A histidine on a β-strand sat at the centre of the site, with aromatic residues close by on either side. It belonged to the target, a GyrI-like small molecule binding domain-containing protein from the Terrabacteria group, and the binder was a 122-residue nanobody. Every structure described here, and every gain or loss of binding, is a computational estimate rather than a measurement.

Target sequence: MEFLTIEEGLCVQCMHIGPFDDEPGTIARMDQYLLENGYENDFSKERFHHEIYLSDARRVAPEKWRTVIRHPIK

Starting nanobody: DVQLVESGGGLVQPGGSLRLSCAASGFTFSSYTMGWFRQAPGKEREFIGAINPTGSSRWYAYSEKGRFTISRDNSKNTLYLQMNSLRPEDTAVYYCAADEGEEPRFDFYAYWGQGTLVTVSS

Predicted complex (target, then binder):
Amino acid sequence: MEFLTIEEGLCVQCMHIGPFDDEPGTIARMDQYLLENGYENDFSKERFHHEIYLSDARRVAPEKWRTVIRHPIK
Amino acid sequence: DVQLVESGGGLVQPGGSLRLSCAASGFTFSSYTMGWFRQAPGKEREFIGAINPTGSSRWYAYSEKGRFTISRDNSKNTLYLQMNSLRPEDTAVYYCAADEGEEPRFDFYAYWGQGTLVTVSS
Repeated sequence: MEFLTIEEGLCVQCMHIGPFDDEPGTIARMDQYLLENGYENDFSKERFHHEIYLSDARRVAPEKWRTVIRHPIK
Repeated sequence: DVQLVESGGGLVQPGGSLRLSCAASGFTFSSYTMGWFRQAPGKEREFIGAINPTGSSRWYAYSEKGRFTISRDNSKNTLYLQMNSLRPEDTAVYYCAADEGEEPRFDFYAYWGQGTLVTVSS
């Protein structure tokens, strides 16, 4: 096992289940959470939309794909 | 020794699609984070997205999220950028870039391609 240190700063993340075209719904829920809790998105030249793919697209149907969506916040 | 060669650029109508390719040689492609950038005339170079060595992590500038998809095929040493719903403001020279490691960088990559021109016009 190798240890890897990755710094992304303060973020919100959420598991998206399903095809990538359905991500706007998940993102809308994430954005509502930020509004309700006093956070804001912090996208910039250095802070990005990040997707982490947990499913093997060759073996898993799109409806069951699991993707972590991570957004920078402040 | 290291070579990154973009291809797939051209003239496309607004609303259209293009797929860019970046063929890599001279290094162990599967150990590198790959990125896409673009530069329109008179503008600063702009980060589009990046993909880690395995493809499990992908980063996008938020303005491009949903329209552009970055992918890679390590068996072919090739990076891809699928661009959909193209607009005239996407007209630019598109560059691929490579840096060893797992993290995207916005300001510096060790290796850069020569660029491929994308023109979006009716």

With each chain numbered sequentially, not by an antibody scheme, that histidine was target H50. The nanobody laid CDR2 and the adjoining framework alongside its strand, with backbone hydrogen bonds from binder S56, R58 and Y60 to target Y53, E51 and H49, respectively. In between, binder S57 and W59 both pressed against target H50 and hydrogen-bonded to it.

From the framework, F47 and Y62 rested on target F48 and F43, while E44 and K65 formed salt bridges with target K45 and E23. CDR3 reached the target's loops, placing E102 against target L4, E103 against target I6, and F106 against target K45 and E46. This design was the first incumbent, the best so far, on which edits were made and against which they were judged.

In the first trial, the S57→W + F106→T variant was predicted to bind less strongly than the incumbent. It could not be placed reliably on the target, so its contacts were unknown. Tryptophan may have been too bulky for the serine's place beside target H50, and threonine offers less surface than the ring that had lain on target K45 and E46. Either edit could have been responsible.

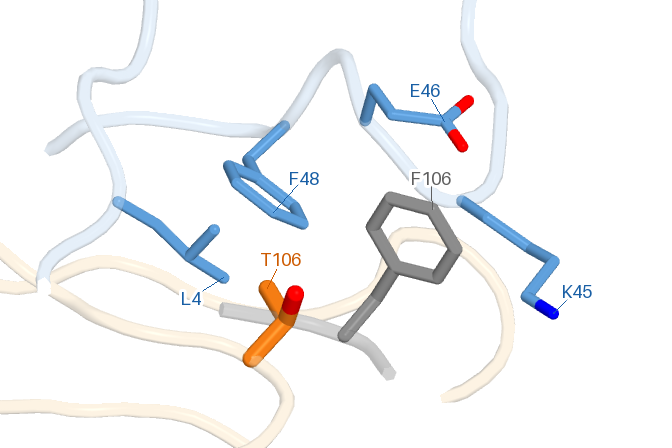
Binder F106→T beside target L4, K45, E46 and F48, with the old side chain gray, the new one orange and target residues blue. Each close-up shows one of several predicted models, with close polar atoms joined by dashes; a bond that most other predictions lack is treated as absent in the text.

The S57→N + R105→K variant was expected to gain affinity, and it became the incumbent. Binder N57 kept the serine's hydrogen bond and packing with target H50 and also reached target I52, plausibly because the amide is a little longer while still polar. Neither arginine nor lysine at binder position 105 held a consistent contact, which pointed toward the asparagine without isolating it.

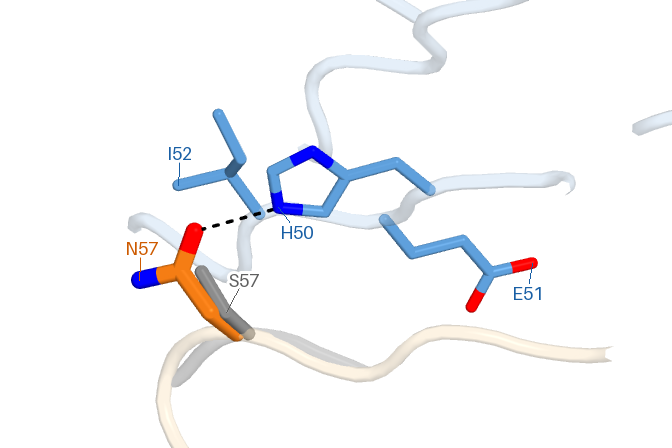
Binder S57→N with target H50, E51 and I52.

With G55→R + R58→K, the modelled binder appeared to hold the target far more tightly, and both edits were carried forward. Binder R55 only grazed target Y53, as the glycine had, and K58 kept the backbone bond to target E51 and the packing on target Y53. Elsewhere, binder E103 settled back against target I6, and W59 lost a hydrogen bond it had made to target E8 in the previous incumbent. These small shifts did not explain so large a gain.

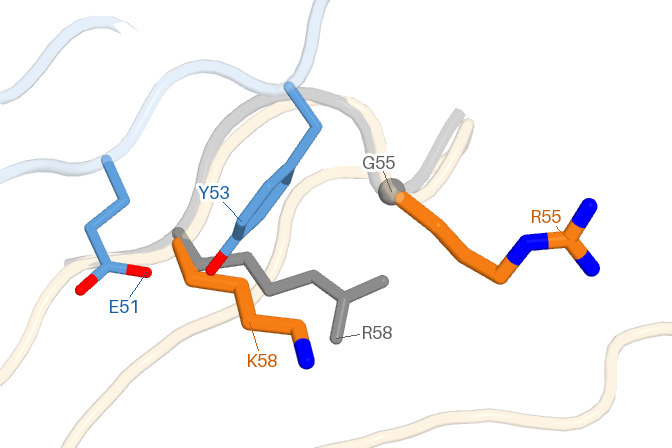
Binder R58→K and G55→R with target E51 and Y53.

The model indicated that R55→G + F106→M weakened the interface. In the incumbent, binder F106 lay across target E46 and F48, whereas methionine touched only target K45. Losing the contact between the aromatic rings may have mattered, though so may losing the arginine, even with position 55 still just skimming target Y53.

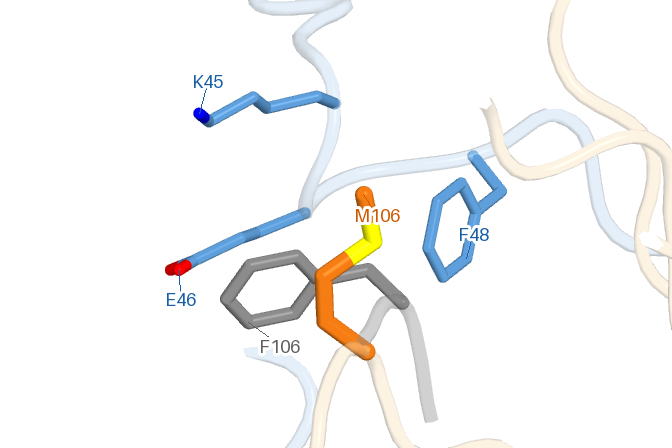
Binder F106→M near target K45, E46 and F48.

K58→I + W59→L, compared with the incumbent, was predicted to reduce affinity sharply. No dependable complex emerged. Binder W59 had covered target F48 and H50 and hydrogen-bonded to the histidine, and a leucine side chain has neither that broad face nor a donor. That was a likely cost, although isoleucine also replaced the lysine lying along target Y53.

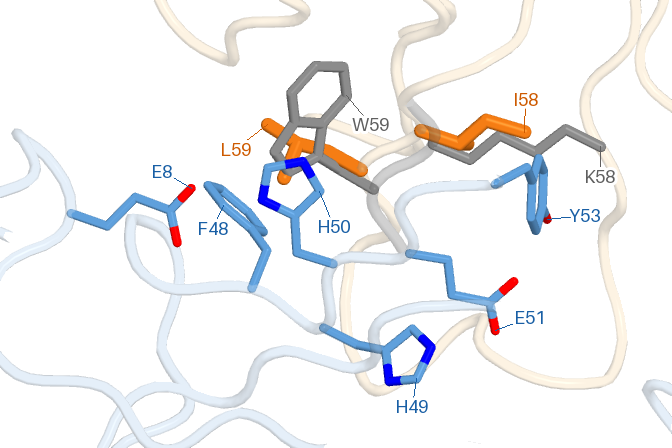
Binder W59→L and K58→I with target F48, H50, E51 and Y53.

The computed outcome of R55→L + W59→T was a large loss of binding. Again the nanobody's position was uncertain. Threonine can form hydrogen bonds, but it was probably too short to span target F48 and H50 as the indole had. The leucine meanwhile removed a positive charge from the rim of the interface.

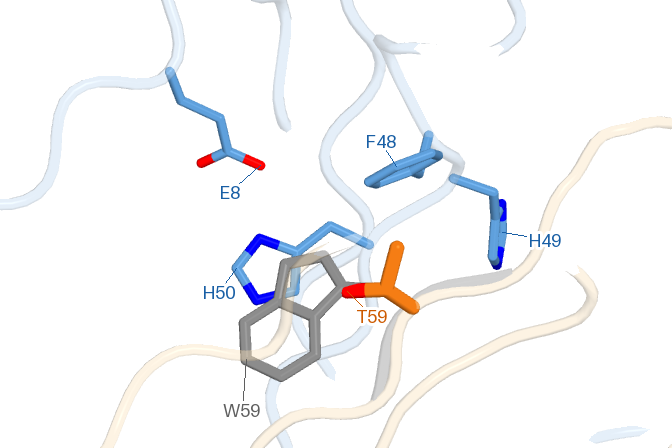
Binder W59→T, laid onto the earlier design's pose, with target E8, F48, H49 and H50.

The P104→L + F106→L variant was calculated to bind less strongly than the incumbent. Binder L104 reached target I6 and F48, where proline had made no lasting contact, and L106 still met target E46 and F48. However, binder W59 came away from target F48, and E103 from target I6. The new leucine at 104 may simply have displaced existing partners of those residues.

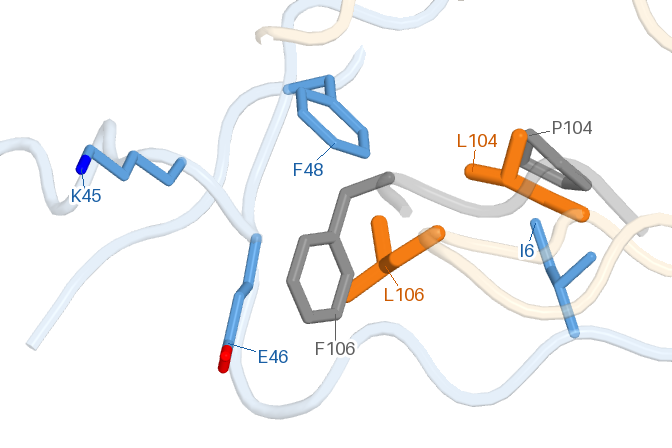
Binder F106→L and P104→L among target I6, K45, E46 and F48.

The S56→Y + F106→G variant was expected to lose affinity. Tyrosine preserved the bond to target Y53, which used main-chain atoms. Glycine, having no side chain, gave up the packing on target E46 and F48. Binder P104 came into contact with target F48, but apparently that did not compensate.

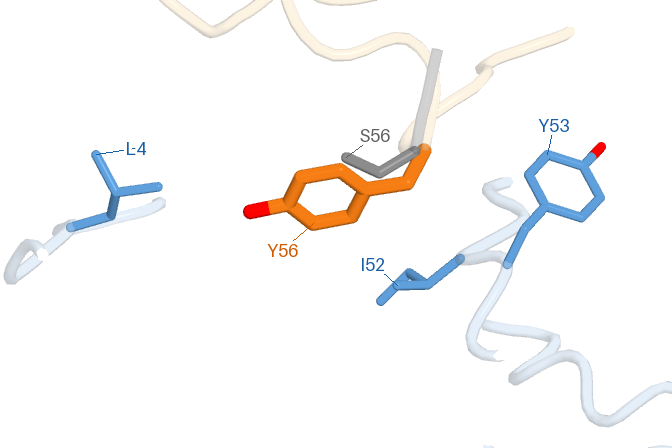
Binder S56→Y with target L4, I52 and Y53.

With R55→I + W59→L, the binder appeared in the prediction to bind far less tightly. There was no trustworthy arrangement to inspect. Replacing binder W59 had now accompanied a large loss alongside three different edits, suggesting that its fit against target F48 and H50 was important, although it had not been changed alone.

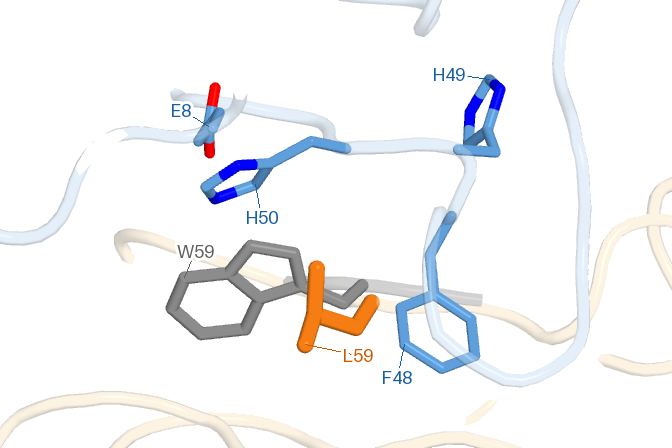
Binder W59→L beside target E8, F48, H49 and H50.

According to the model, R55→G + N57→K greatly weakened the interface. The incumbent's N57 had hydrogen-bonded to target H50 and leaned on target I52, but the variant found no well-defined position. Since R55→G had cost less when paired with F106→M, suspicion fell on the lysine, whose long, charged side chain may have fitted poorly beside the histidine.

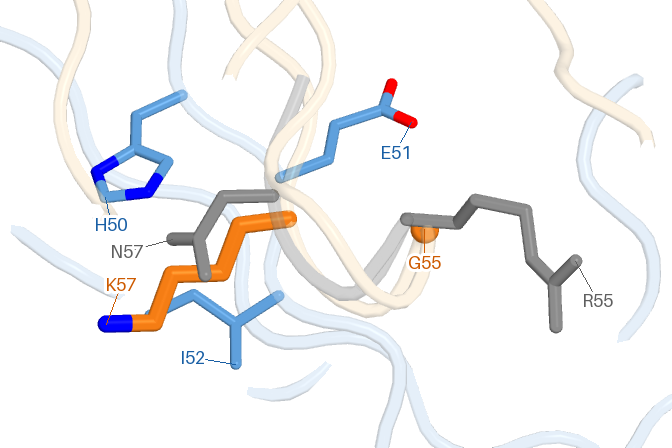
Binder N57→K and R55→G with target H50, E51 and I52.

R55→G + F106→V was predicted to reduce affinity relative to the incumbent. Valine retained contact with target E46 and F48, binder P104 joined it on that ring, and position 55 still brushed target Y53. The contacts offered no clear cause; the smaller surface at 106 or the missing charge at 55 could have contributed.

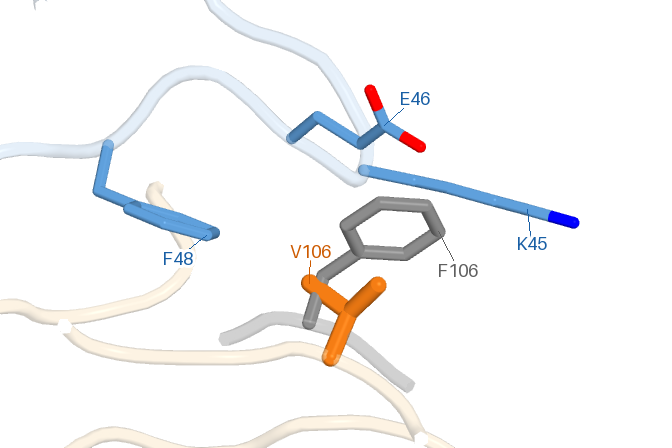
Binder F106→V near target K45, E46 and F48.

The modelled outcome of R55→Y + N57→M was a large loss of binding. Methionine lay against target H50 and I52 but lacked the asparagine's hydrogen bond to the histidine, while tyrosine engaged target Y53 no more than arginine had. A reasonable reading was that binder position 57 needed a polar group as well as a close fit.

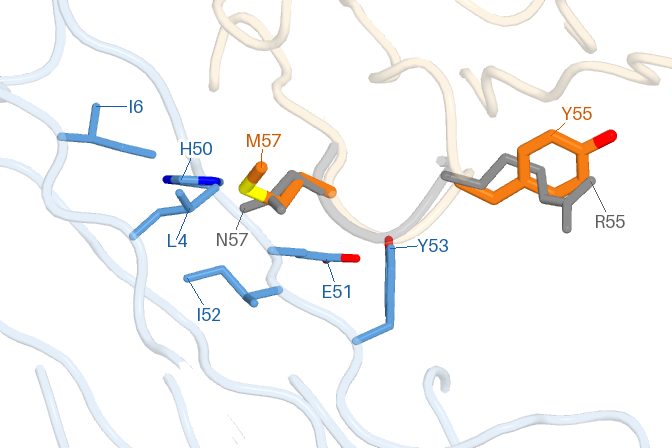
Binder N57→M and R55→Y with target H50, E51, I52 and Y53.

The K58→Y + F106→N variant was computed to bind less strongly than the incumbent. Tyrosine reproduced the lysine's contacts with target E51 and Y53. Asparagine stayed on target E46 but no longer reached target F48, and binder E103 left target I6. A small amide was probably a poor substitute for a phenyl ring here, though the lost lysine charge may also have counted.

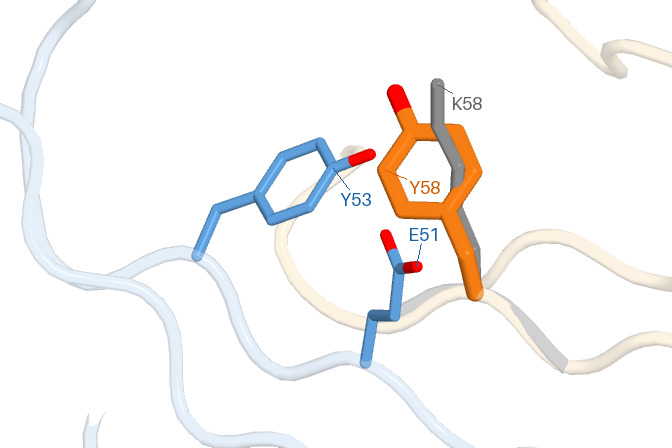
Binder K58→Y with target E51 and Y53.

The S56→G + K58→N variant was expected to lose a great deal of affinity. Yet the backbone bonds to target Y53 and E51 survived, as did the packing on the tyrosine. Binder W59 gained a hydrogen bond to target E8, and E103 lost touch with target I6. The contacts explained little. Glycine may have loosened the binder's strand, and asparagine removed a positive charge near acidic target E51.

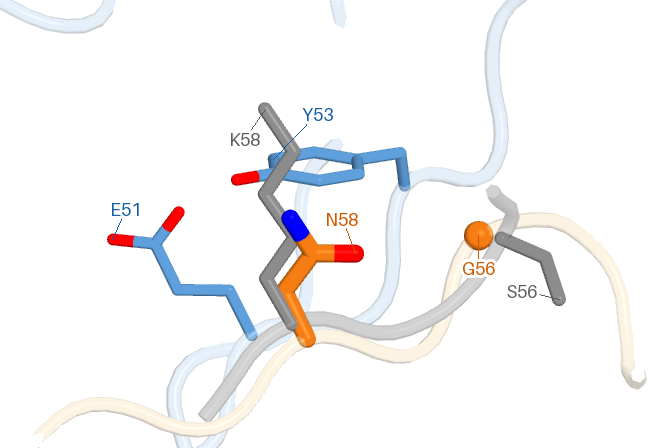
Binder K58→N and S56→G with target E51 and Y53.

With T33→L + D99→Q, the modelled binder appeared to bind more tightly, and this variant became the incumbent. Neither position, in CDR1 and CDR3 respectively, steadily touched the target before or after, so the effect was presumably indirect, through the shape of CDR3. Binder P104 now rested on target F48, and F106 exchanged its packing on target E46 and F48 for a backbone hydrogen bond to that glutamate. The gain came even though binder E103 approached the like charge of target E8.

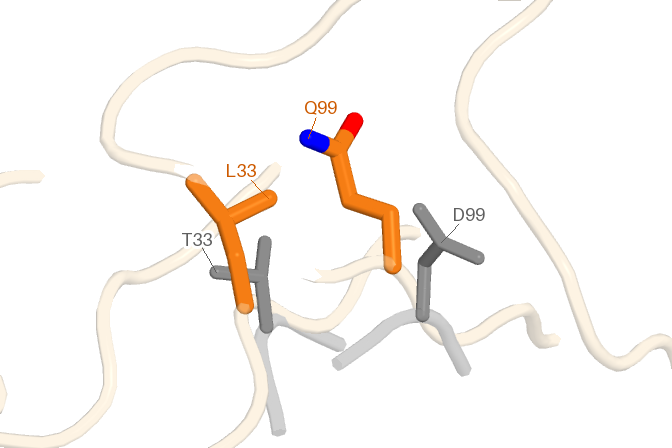
Binder T33→L and D99→Q, with no target residue close enough to be drawn.

The model indicated that N57→S + Q99→L weakened the interface. Serine kept its hold on target H50 but fell short of target I52, mirroring the second trial. Position 99 remained out of contact, yet binder F108 lost the packing on target L4 and I6 that it had in the incumbent, so a shift in CDR3 may have shared the blame.

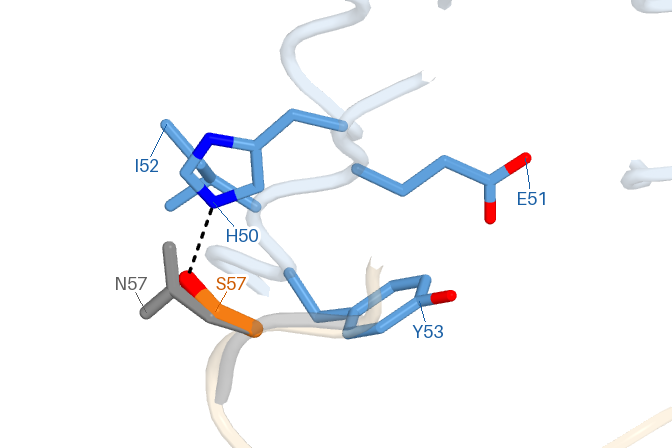
Binder N57→S with target H50, E51, I52 and Y53.

K58→L + E103→V, compared with the incumbent, was predicted to reduce affinity severely. Valine removed the like-charge pairing with target E8 but scarcely reached either that residue or target I6, and binder W59 gained a hydrogen bond to target E8. Leucine kept the lysine's contacts with target E51 and Y53. Any relief from repulsion seemed outweighed, perhaps by the lost packing at 103 or the lost charge at 58.

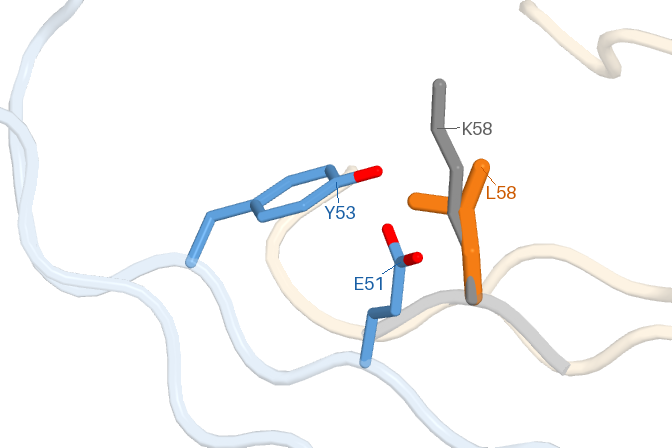
Binder K58→L with target E51 and Y53.

The computed outcome of N57→S + G101→A was a loss of binding. Serine again held target H50 without reaching target I52. Alanine lost the glycine's faint contact with target L4, binder F106 lost its backbone bond to target E46, and F108 came off target L4 and I6. The loop may have needed glycine's conformational freedom, but the two edits could not be separated.

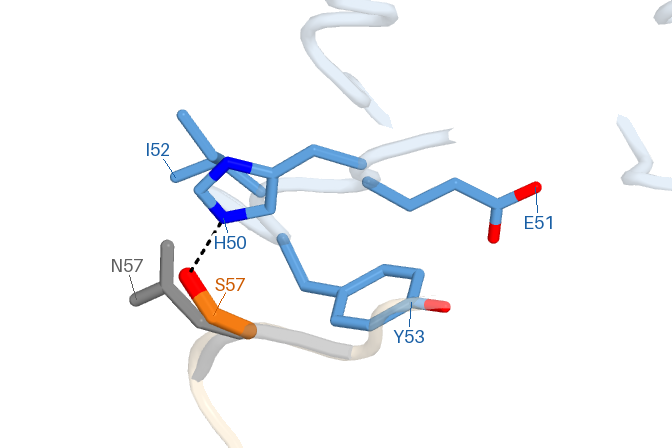
Binder N57→S beside target H50, E51, I52 and Y53.

The best design overall came from the fifteenth trial. It carried T33→L + G55→R + S57→N + R58→K + D99→Q + R105→K, had a confidently modelled interface, and was predicted to bind far better than the starting nanobody.

Final sequence: DVQLVESGGGLVQPGGSLRLSCAASGFTFSSYLMGWFRQAPGKEREFIGAINPTRSNKWYAYSEKGRFTISRDNSKNTLYLQMNSLRPEDTAVYYCAAQEGEEPKFDFYAYWGQGTLVTVSS

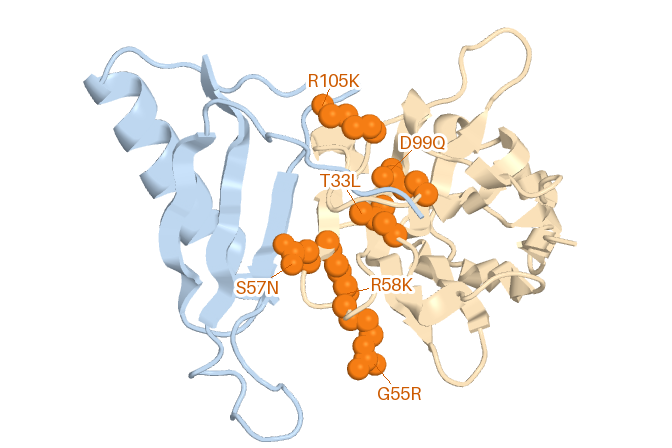
The whole final complex, with the target pale blue, the binder pale orange and the side chains that differ from the start as orange spheres.

The predictions favored a binder that paired its backbone with target H49, E51 and Y53 through positions 60, 58 and 56, and met target H50 with both a compact amide at 57 and tryptophan at 59. The amide also reached target I52, and the indole target F48. Lysine at binder 58 and arginine at 55 were favored as a pair, possibly for their charge near an acidic surface. Around this core, the unedited framework supplied aromatic F47 and Y62 against target F48, F43 and H49, and salt bridges from binder E44 to target K45 and from binder K65 to target E23 and E51.

In CDR3, the favored arrangement put binder P104 on target F48, K105 on target I6 and E46, the backbone of F106 at target E46, and F108 on target L4 and I6, perhaps supported by binder L33, Q99 and G101. Because edits always came in pairs, each single preference remained an inference. Within that limit, the predictions argued against shrinking binder W59, putting a long or bulky side chain at 57, neutralizing 58 or replacing F106, and against adding hydrophobic contacts at the expense of those already in place.